User: The target is a DUF2750 domain-containing protein from Methylomonas.

Target sequence: MSDEDLLEYFMYRIVEMDEVWGLKESRQWILRVVDGHETLPVWPYRRYADEAAVGDWENMIGVAETLDFFMYQVLNKLTAQGVLVEIMPRKAAAGCLISPQRLFNFLEGMRESRDFVLDD

Starting minibinder: MSEALRELKELVDSLLERVGKDYEELKASGDKKQAKGASNAMFALRLAYMPALFKEDDPEYIERVIAKFKRFPKYSDEFARVIELLREVLSE

Predicted structure:
């Protein structure tokens, strides 16, 4: 599975299903460090977040947010903090790293394309 | 890649091209309703392949794909084959 496959699956699914999954400990999002960068791991589907909750994350709880909250609250906060997004880390493989600003731009473009067609 | 998954990808790619041409013609002719249906079908074709690739079996997700296909009935037989292949891959 390529980084492009991970990103495409994530974006298409969260836009369709209106949910983005993360892991929380005591109501705080779990962050990790990948290659010296602080990252927020995210998943498009509960099962993938639950399957990733092993090792250091074994006591973390999968929590979903709406797409709007993710785009306009979470990604803006990550941009301000210099935190990257890690898309779909799996038990045996790292996720796709992307800046929150670039991810926002992709998602905004995808939603605008869909809104235009559906509005007409 | 399983044989069903390969066949699914080939069919999805073929349908994306065919429906994409229909979409452009419908948009240019001003048929907004049919163009909207075609666009939703193209989105659904991407959504049908993604769960197969990642082995996602959420029935609500699959039902959303089916609903989008119904809005563009021109290729209903081919869309039914897409769903058949998707279910075959997920049962593997």
């Amino acid at each position: 599975m390529s980084d492009e496959d991970l990103l495409e699956y994530f974006m298409y699914r969260i836009v369709e299903m209106d949910e983005v999954w993360g892991l929380k400990e005591s109501r705080q999002w779990i962050l990790r460090v990948v290659d010296g960068h602080e990252t927020l791991p995210v998943w498009p589907y509960r099962r993938y977040a639950d399957e990733a909750a092993v090792g250091d994350w074994e006591n973390m709880i999968g929590v979903a947010e709406t797409l709007d909250f993710f785009m306009y609250q979470v990604l803006n906060k990550l941009t301000a903090q210099g935190v990257l997004v890690e898309i779909m880390p799996r038990k045996a493989a790292a996720g796709c790293l992307i800046s929150p600003q670039r991810l926002f731009n992709f998602l905004e473009g995808m939603r605008e394309s869909r809104d235009f067609v559906l509005d007409d | 890649m399983s044989e069903a998954l390969r066949e699914l990808k080939e069919l999805v790619d073929s349908l994306l091209e065919r429906v994409g041409k229909d979409y452009e013609e419908l948009k240019a002719s001003g048929d907004k309703k049919q163009a909207k249906g075609a666009s939703n079908a193209m989105f659904a074709l991407r959504l049908a392949y993604m769960p197969a690739l990642f082995k996602e079996d959420d029935p609500e997700y699959i039902e959303r794909v089916i609903a989008k296909f119904k809005r563009f009935p021109k290729y209903s037989d081919e869309f039914a084959r897409v769903i058949e292949l998707l279910r075959e891959v997920l049962s593997e």

All structures and effects discussed here are computed predictions, not measurements.

Binder F54 packs against target M1, D5, L6, Y9, Y48 and M88. Is F54S favourable or unfavourable for binding?

Advisor: Strongly unfavourable, as predicted. The variant has no reliable pose, probably because serine cannot fill this largely hydrophobic pocket.

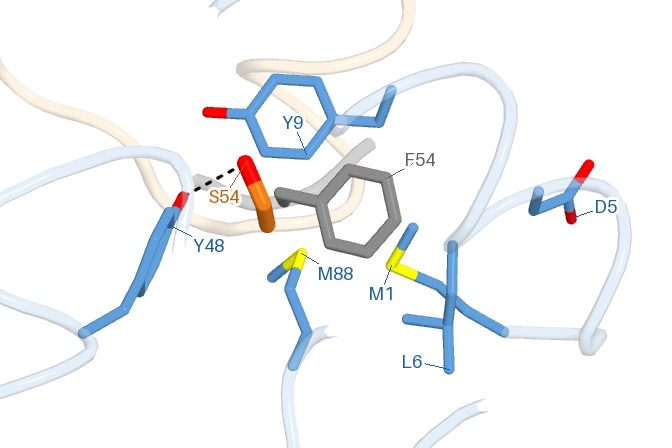
F54S beside target Y9, Y48 and M88, with the old side chain gray, the new one orange and target residues blue. Here and below, any dashes link polar atoms that lie close in one sampled model; the text follows the consensus of the predictions, so the two can differ.

User: In the binder's loop, D58 pairs with target R13 and touches Y45. Which way does D58F shift affinity?

Advisor: Downward; predicted affinity drops. Phenylalanine rests against target R13 but cannot form the salt bridge, which likely explains the loss.

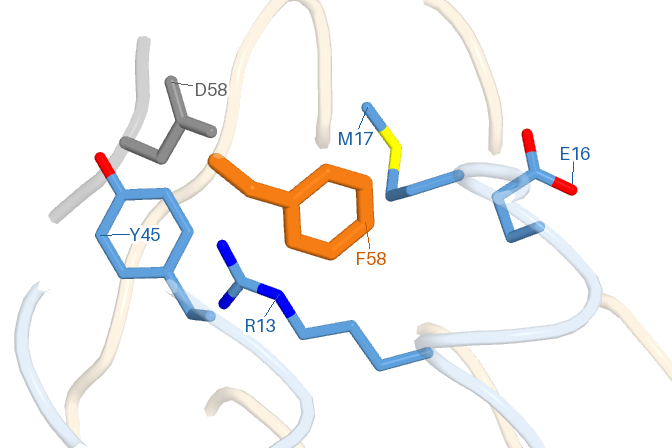
D58F with target R13 and Y45.

User: On binder helix 2, K32 grazes target D120, while K36 contacts target V117 and L118. Does K32L+K36H improve or worsen binding?

Advisor: It worsens predicted binding. L32 brushes target F116, H36 keeps only V117, and the binder's loop loses its bonds to target R47. Neither mutation can be blamed alone.

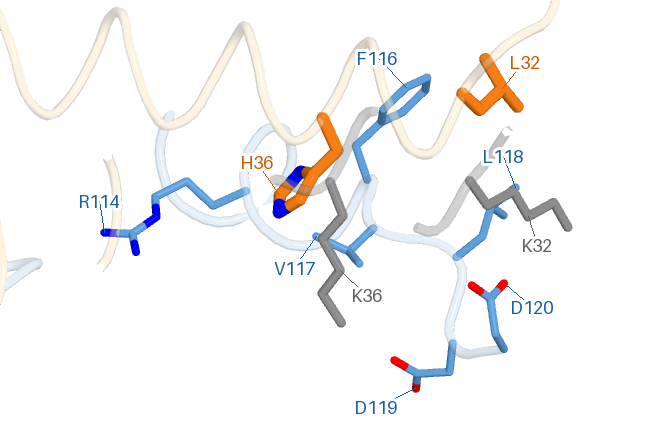
K32L+K36H with target F116, V117, L118 and D120.

User: Could K36F alone, at that contact with target V117 and L118, weaken the interaction?

Advisor: Yes, it is expected to. The ring keeps both neighbours, so local packing does not explain the drop, though binder D57 loses its salt bridge to target R47.

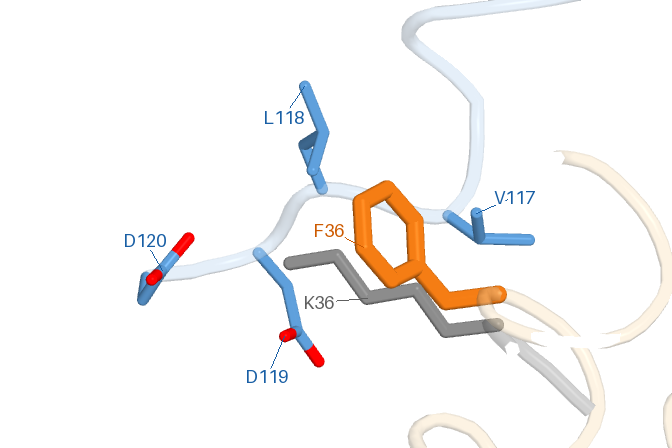
K36F with target V117 and L118.

User: Binder F54 fills the pocket, and loop residue E56 bonds to target Y9 and R13. Does F54I+E56Q bind less or more avidly than the incumbent?

Advisor: Less avidly, by prediction. I54 reaches only target M1, Y9 and Y48, while Q56 gives up its bonds and lies against Y48. Poorer filling and lost charge may both contribute.

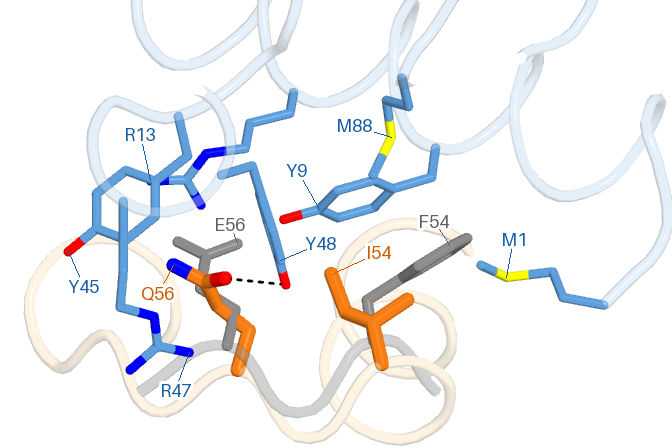
F54I+E56Q with target M1, Y9, R13 and Y48.

User: How does F54Y, in the same pocket, alter recognition?

Advisor: Modelled recognition worsens. Tyrosine retains target M1, L6, Y9 and Y48 but loses D5, M88 and a backbone hydrogen bond to Y48. The pocket seems to accommodate the added hydroxyl poorly.

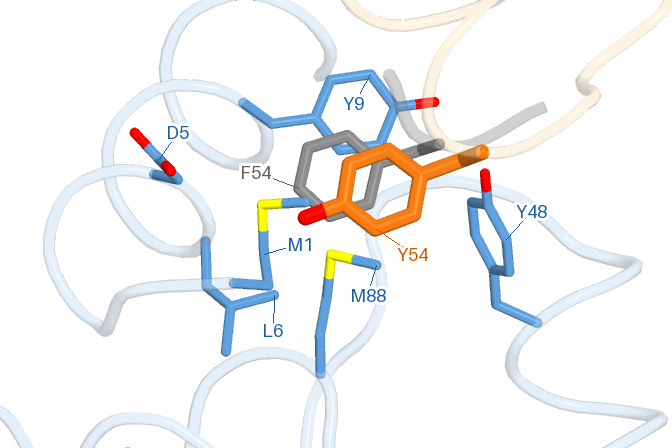
F54Y with target M1, D5, L6, Y9, Y48 and M88.

User: Binder loop residue D57 forms a salt bridge with target R47. Is D57Y favourable or unfavourable?

Advisor: Very unfavourable in the prediction, with no dependable binding arrangement. A bulky, neutral ring is probably a poor substitute for a carboxylate facing arginine.

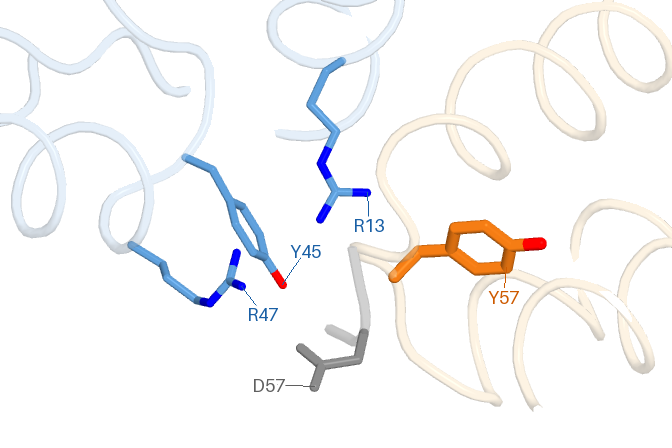
D57Y with target R13, Y45 and R47.

User: D57E+Y61N changes that same aspartate and helix 3 residue Y61, which lies against target R13 and M17. Which way does affinity move?

Advisor: Computed affinity falls. E57 only skims target Y45 and R47, while N61 hydrogen-bonds to target R13 but leaves M17. Keeping the charge may not suffice at 57, although the two effects cannot be separated.

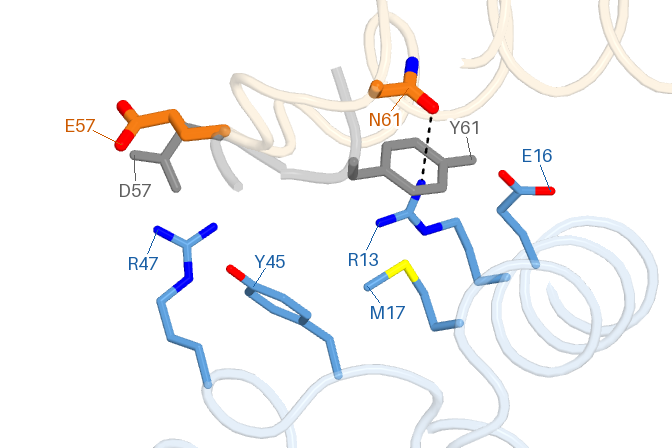
D57E+Y61N with target R13, M17, Y45 and R47.

User: Binder E56 touches target Y45 as well as bonding to Y9 and R13. Does E56Y improve or worsen binding?

Advisor: It worsens modelled binding. Tyrosine instead meets target R47 and Y48 and hydrogen-bonds to E51, while binder K55 and D57 lose their bonds to R47. The new contacts apparently cannot replace the loop's polar network.

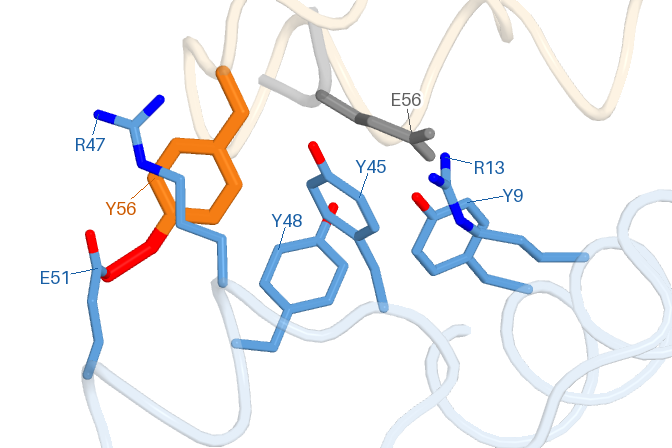
E56Y with target Y9, R13, R47, Y48 and E51.

User: Could Y61V, at the contact with target R13 and M17, weaken the interaction?

Advisor: Unlikely; it is predicted to strengthen it greatly, and this variant becomes the incumbent. Valine keeps only M17, while binder F43 gains target V15 and E16. A compact hydrophobic residue may let the helices settle more closely onto the target.

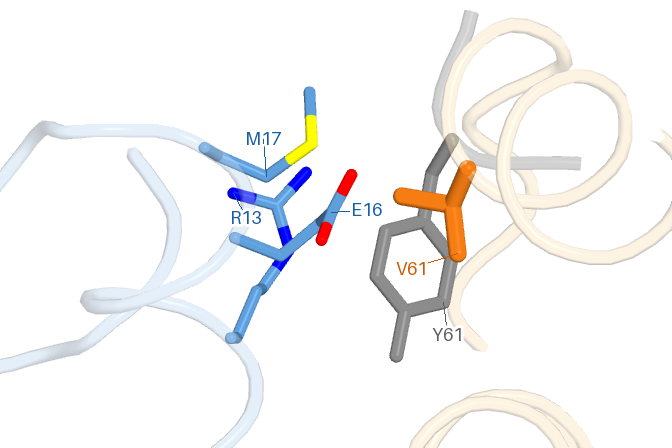
Y61V with target R13, E16 and M17.

User: On binder helix 2, R46 pairs with target E8 and packs against Y12. Does the R46N variant bind less or more avidly than the incumbent?

Advisor: About equally, by prediction, so it is not carried forward. Asparagine loses the salt bridge but stays against target Y12 and hydrogen-bonds to it, which may compensate.

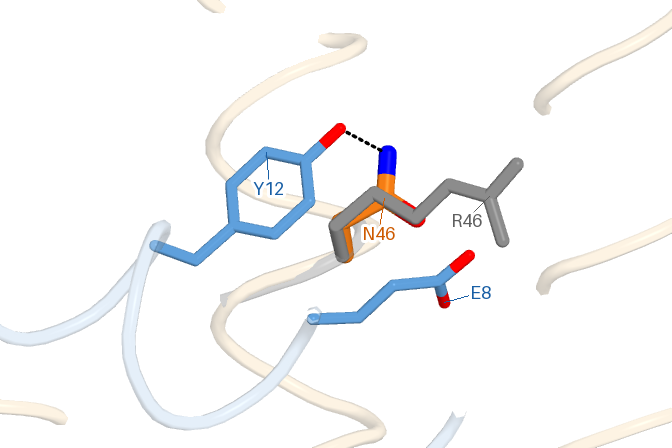
R46N with target E8 and Y12.

User: G37R+R46K changes that arginine along with helix 2 residue G37, which has no consistent target contact. How does it alter recognition?

Advisor: Predicted recognition improves, and both mutations join Y61V in the incumbent. K46 keeps target E8 and Y12, while binder R37 and R71 form salt bridges with target D120. That pairing plausibly helps, but neither mutation is tested alone.

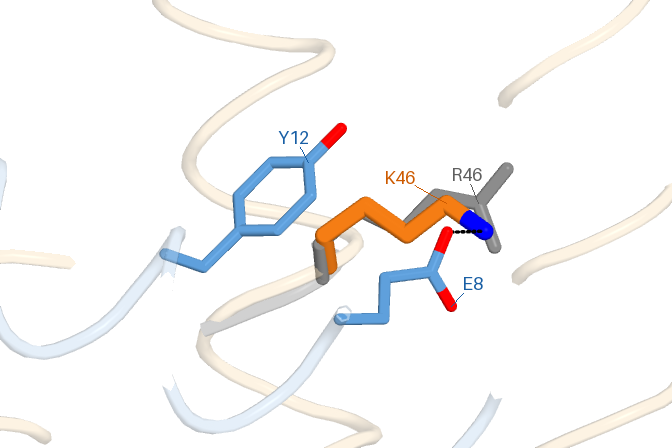
R46K with target E8 and Y12.

User: Binder loop residue K55 lightly touches target R47. On helix 3, R64 packs against target E16 and M17, bonding to both the side chain and backbone of E16. Is K55W+R64F favourable or unfavourable?

Advisor: It is computed to be highly unfavourable. No trustworthy pose emerges, so losing the bonds to E16 is only a possible cause, and the tryptophan could also contribute.

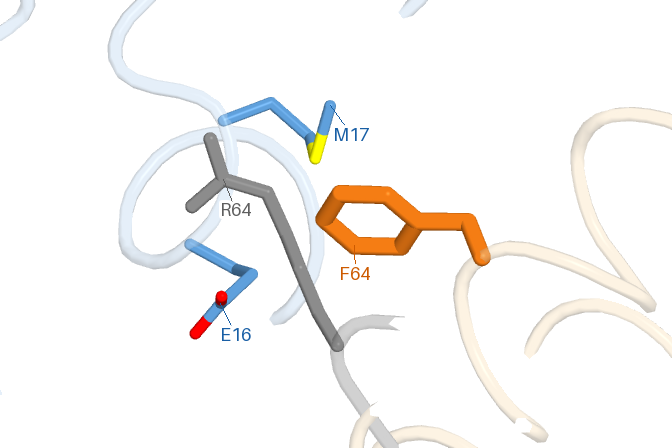
R64F with target E16 and M17, the variant laid onto the earlier design's pose.

User: P51, in binder helix 2, rests on target Y9. Which way does P51L shift affinity?

Advisor: Upward; predicted affinity rises, and P51L enters the incumbent. Leucine hardly reaches Y9, so contacts do not explain the gain. Replacing proline may ease strain in the helix.

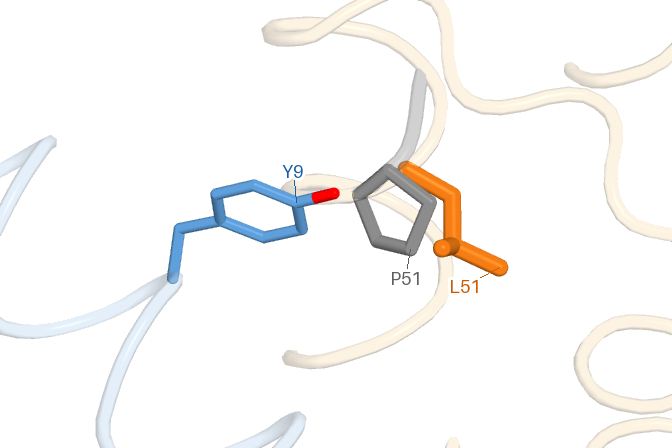
P51L with target Y9.

User: Does R64M, at the contact with target E16 and M17, improve or worsen binding?

Advisor: It sharply worsens predicted binding. Methionine still packs against both but loses the salt bridge and the hydrogen bond to E16's backbone. This suggests that the position needs arginine's polar end as well as its length.

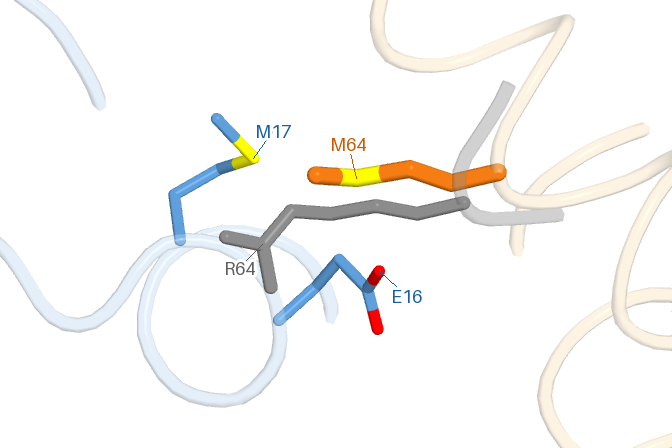
R64M with target E16 and M17.

User: Could E56L, replacing the glutamate that engages target Y9, R13 and Y45, weaken the interaction?

Advisor: Yes, a large loss is predicted. The pose shifts, leucine sits against target Y9, Y48 and M88, and binder F43 loses target V15, E16 and M110. Glutamate's polar bonds probably help keep the binder aligned.

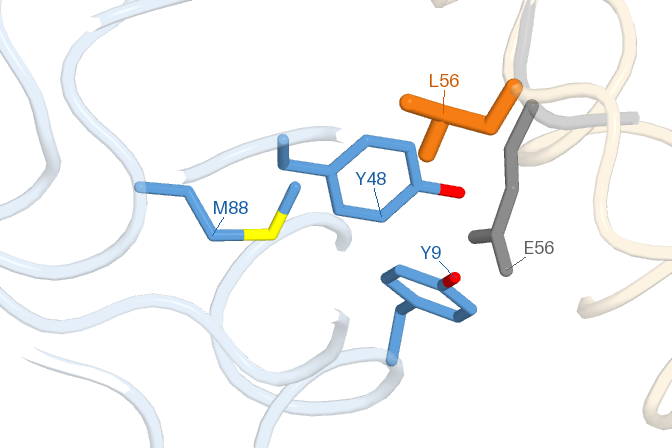
E56L with target Y9, Y48 and M88, the old binder laid onto the new pose.

User: Which design ranks best overall, and what does this target want from a binder?

Advisor: The best carries G37R+R46K+P51L+Y61V. It has a confidently modelled interface and is predicted to bind far better than the start.

Its sequence: MSEALRELKELVDSLLERVGKDYEELKASGDKKQAKRASNAMFALKLAYMLALFKEDDPEVIERVIAKFKRFPKYSDEFARVIELLREVLSE

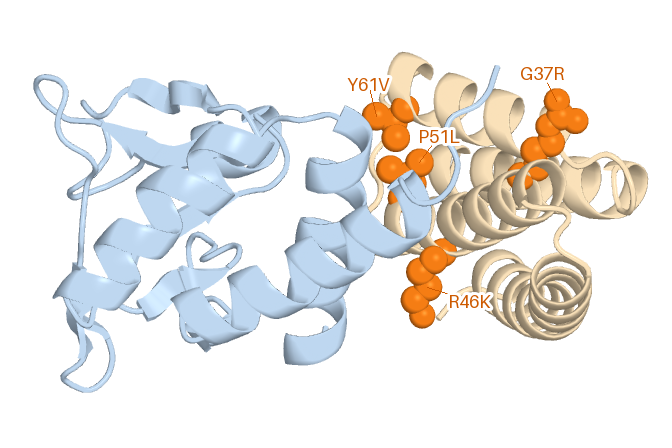
The final complex, with the target pale blue, the binder pale orange and side chains that differ from the start as orange spheres.

The predictions favour phenylalanine at binder position 54, in the pocket around target Y9, Y48 and M88. Next to it they favour an acidic loop, with E56 and D58 facing target R13 and D57 facing target R47. On helix 3, they prefer arginine at 64 for target E16 and a compact valine at 61 against target M17.

Along binder helix 2, F43, L47 and M50 supply hydrophobic packing around target Y9 and Y12, though no variant tests them. Leucine is preferred to proline at 51, and position 46 tolerates asparagine. R37 and K46 are favoured as a pair, although R37's bridge to target D120 is not among the final design's contacts.

The predictions argue against aromatic residues at binder position 36, swapping F54 even for tyrosine, and above all trading the charged residues at 56, 57, 58 or 64 for hydrophobic or aromatic ones.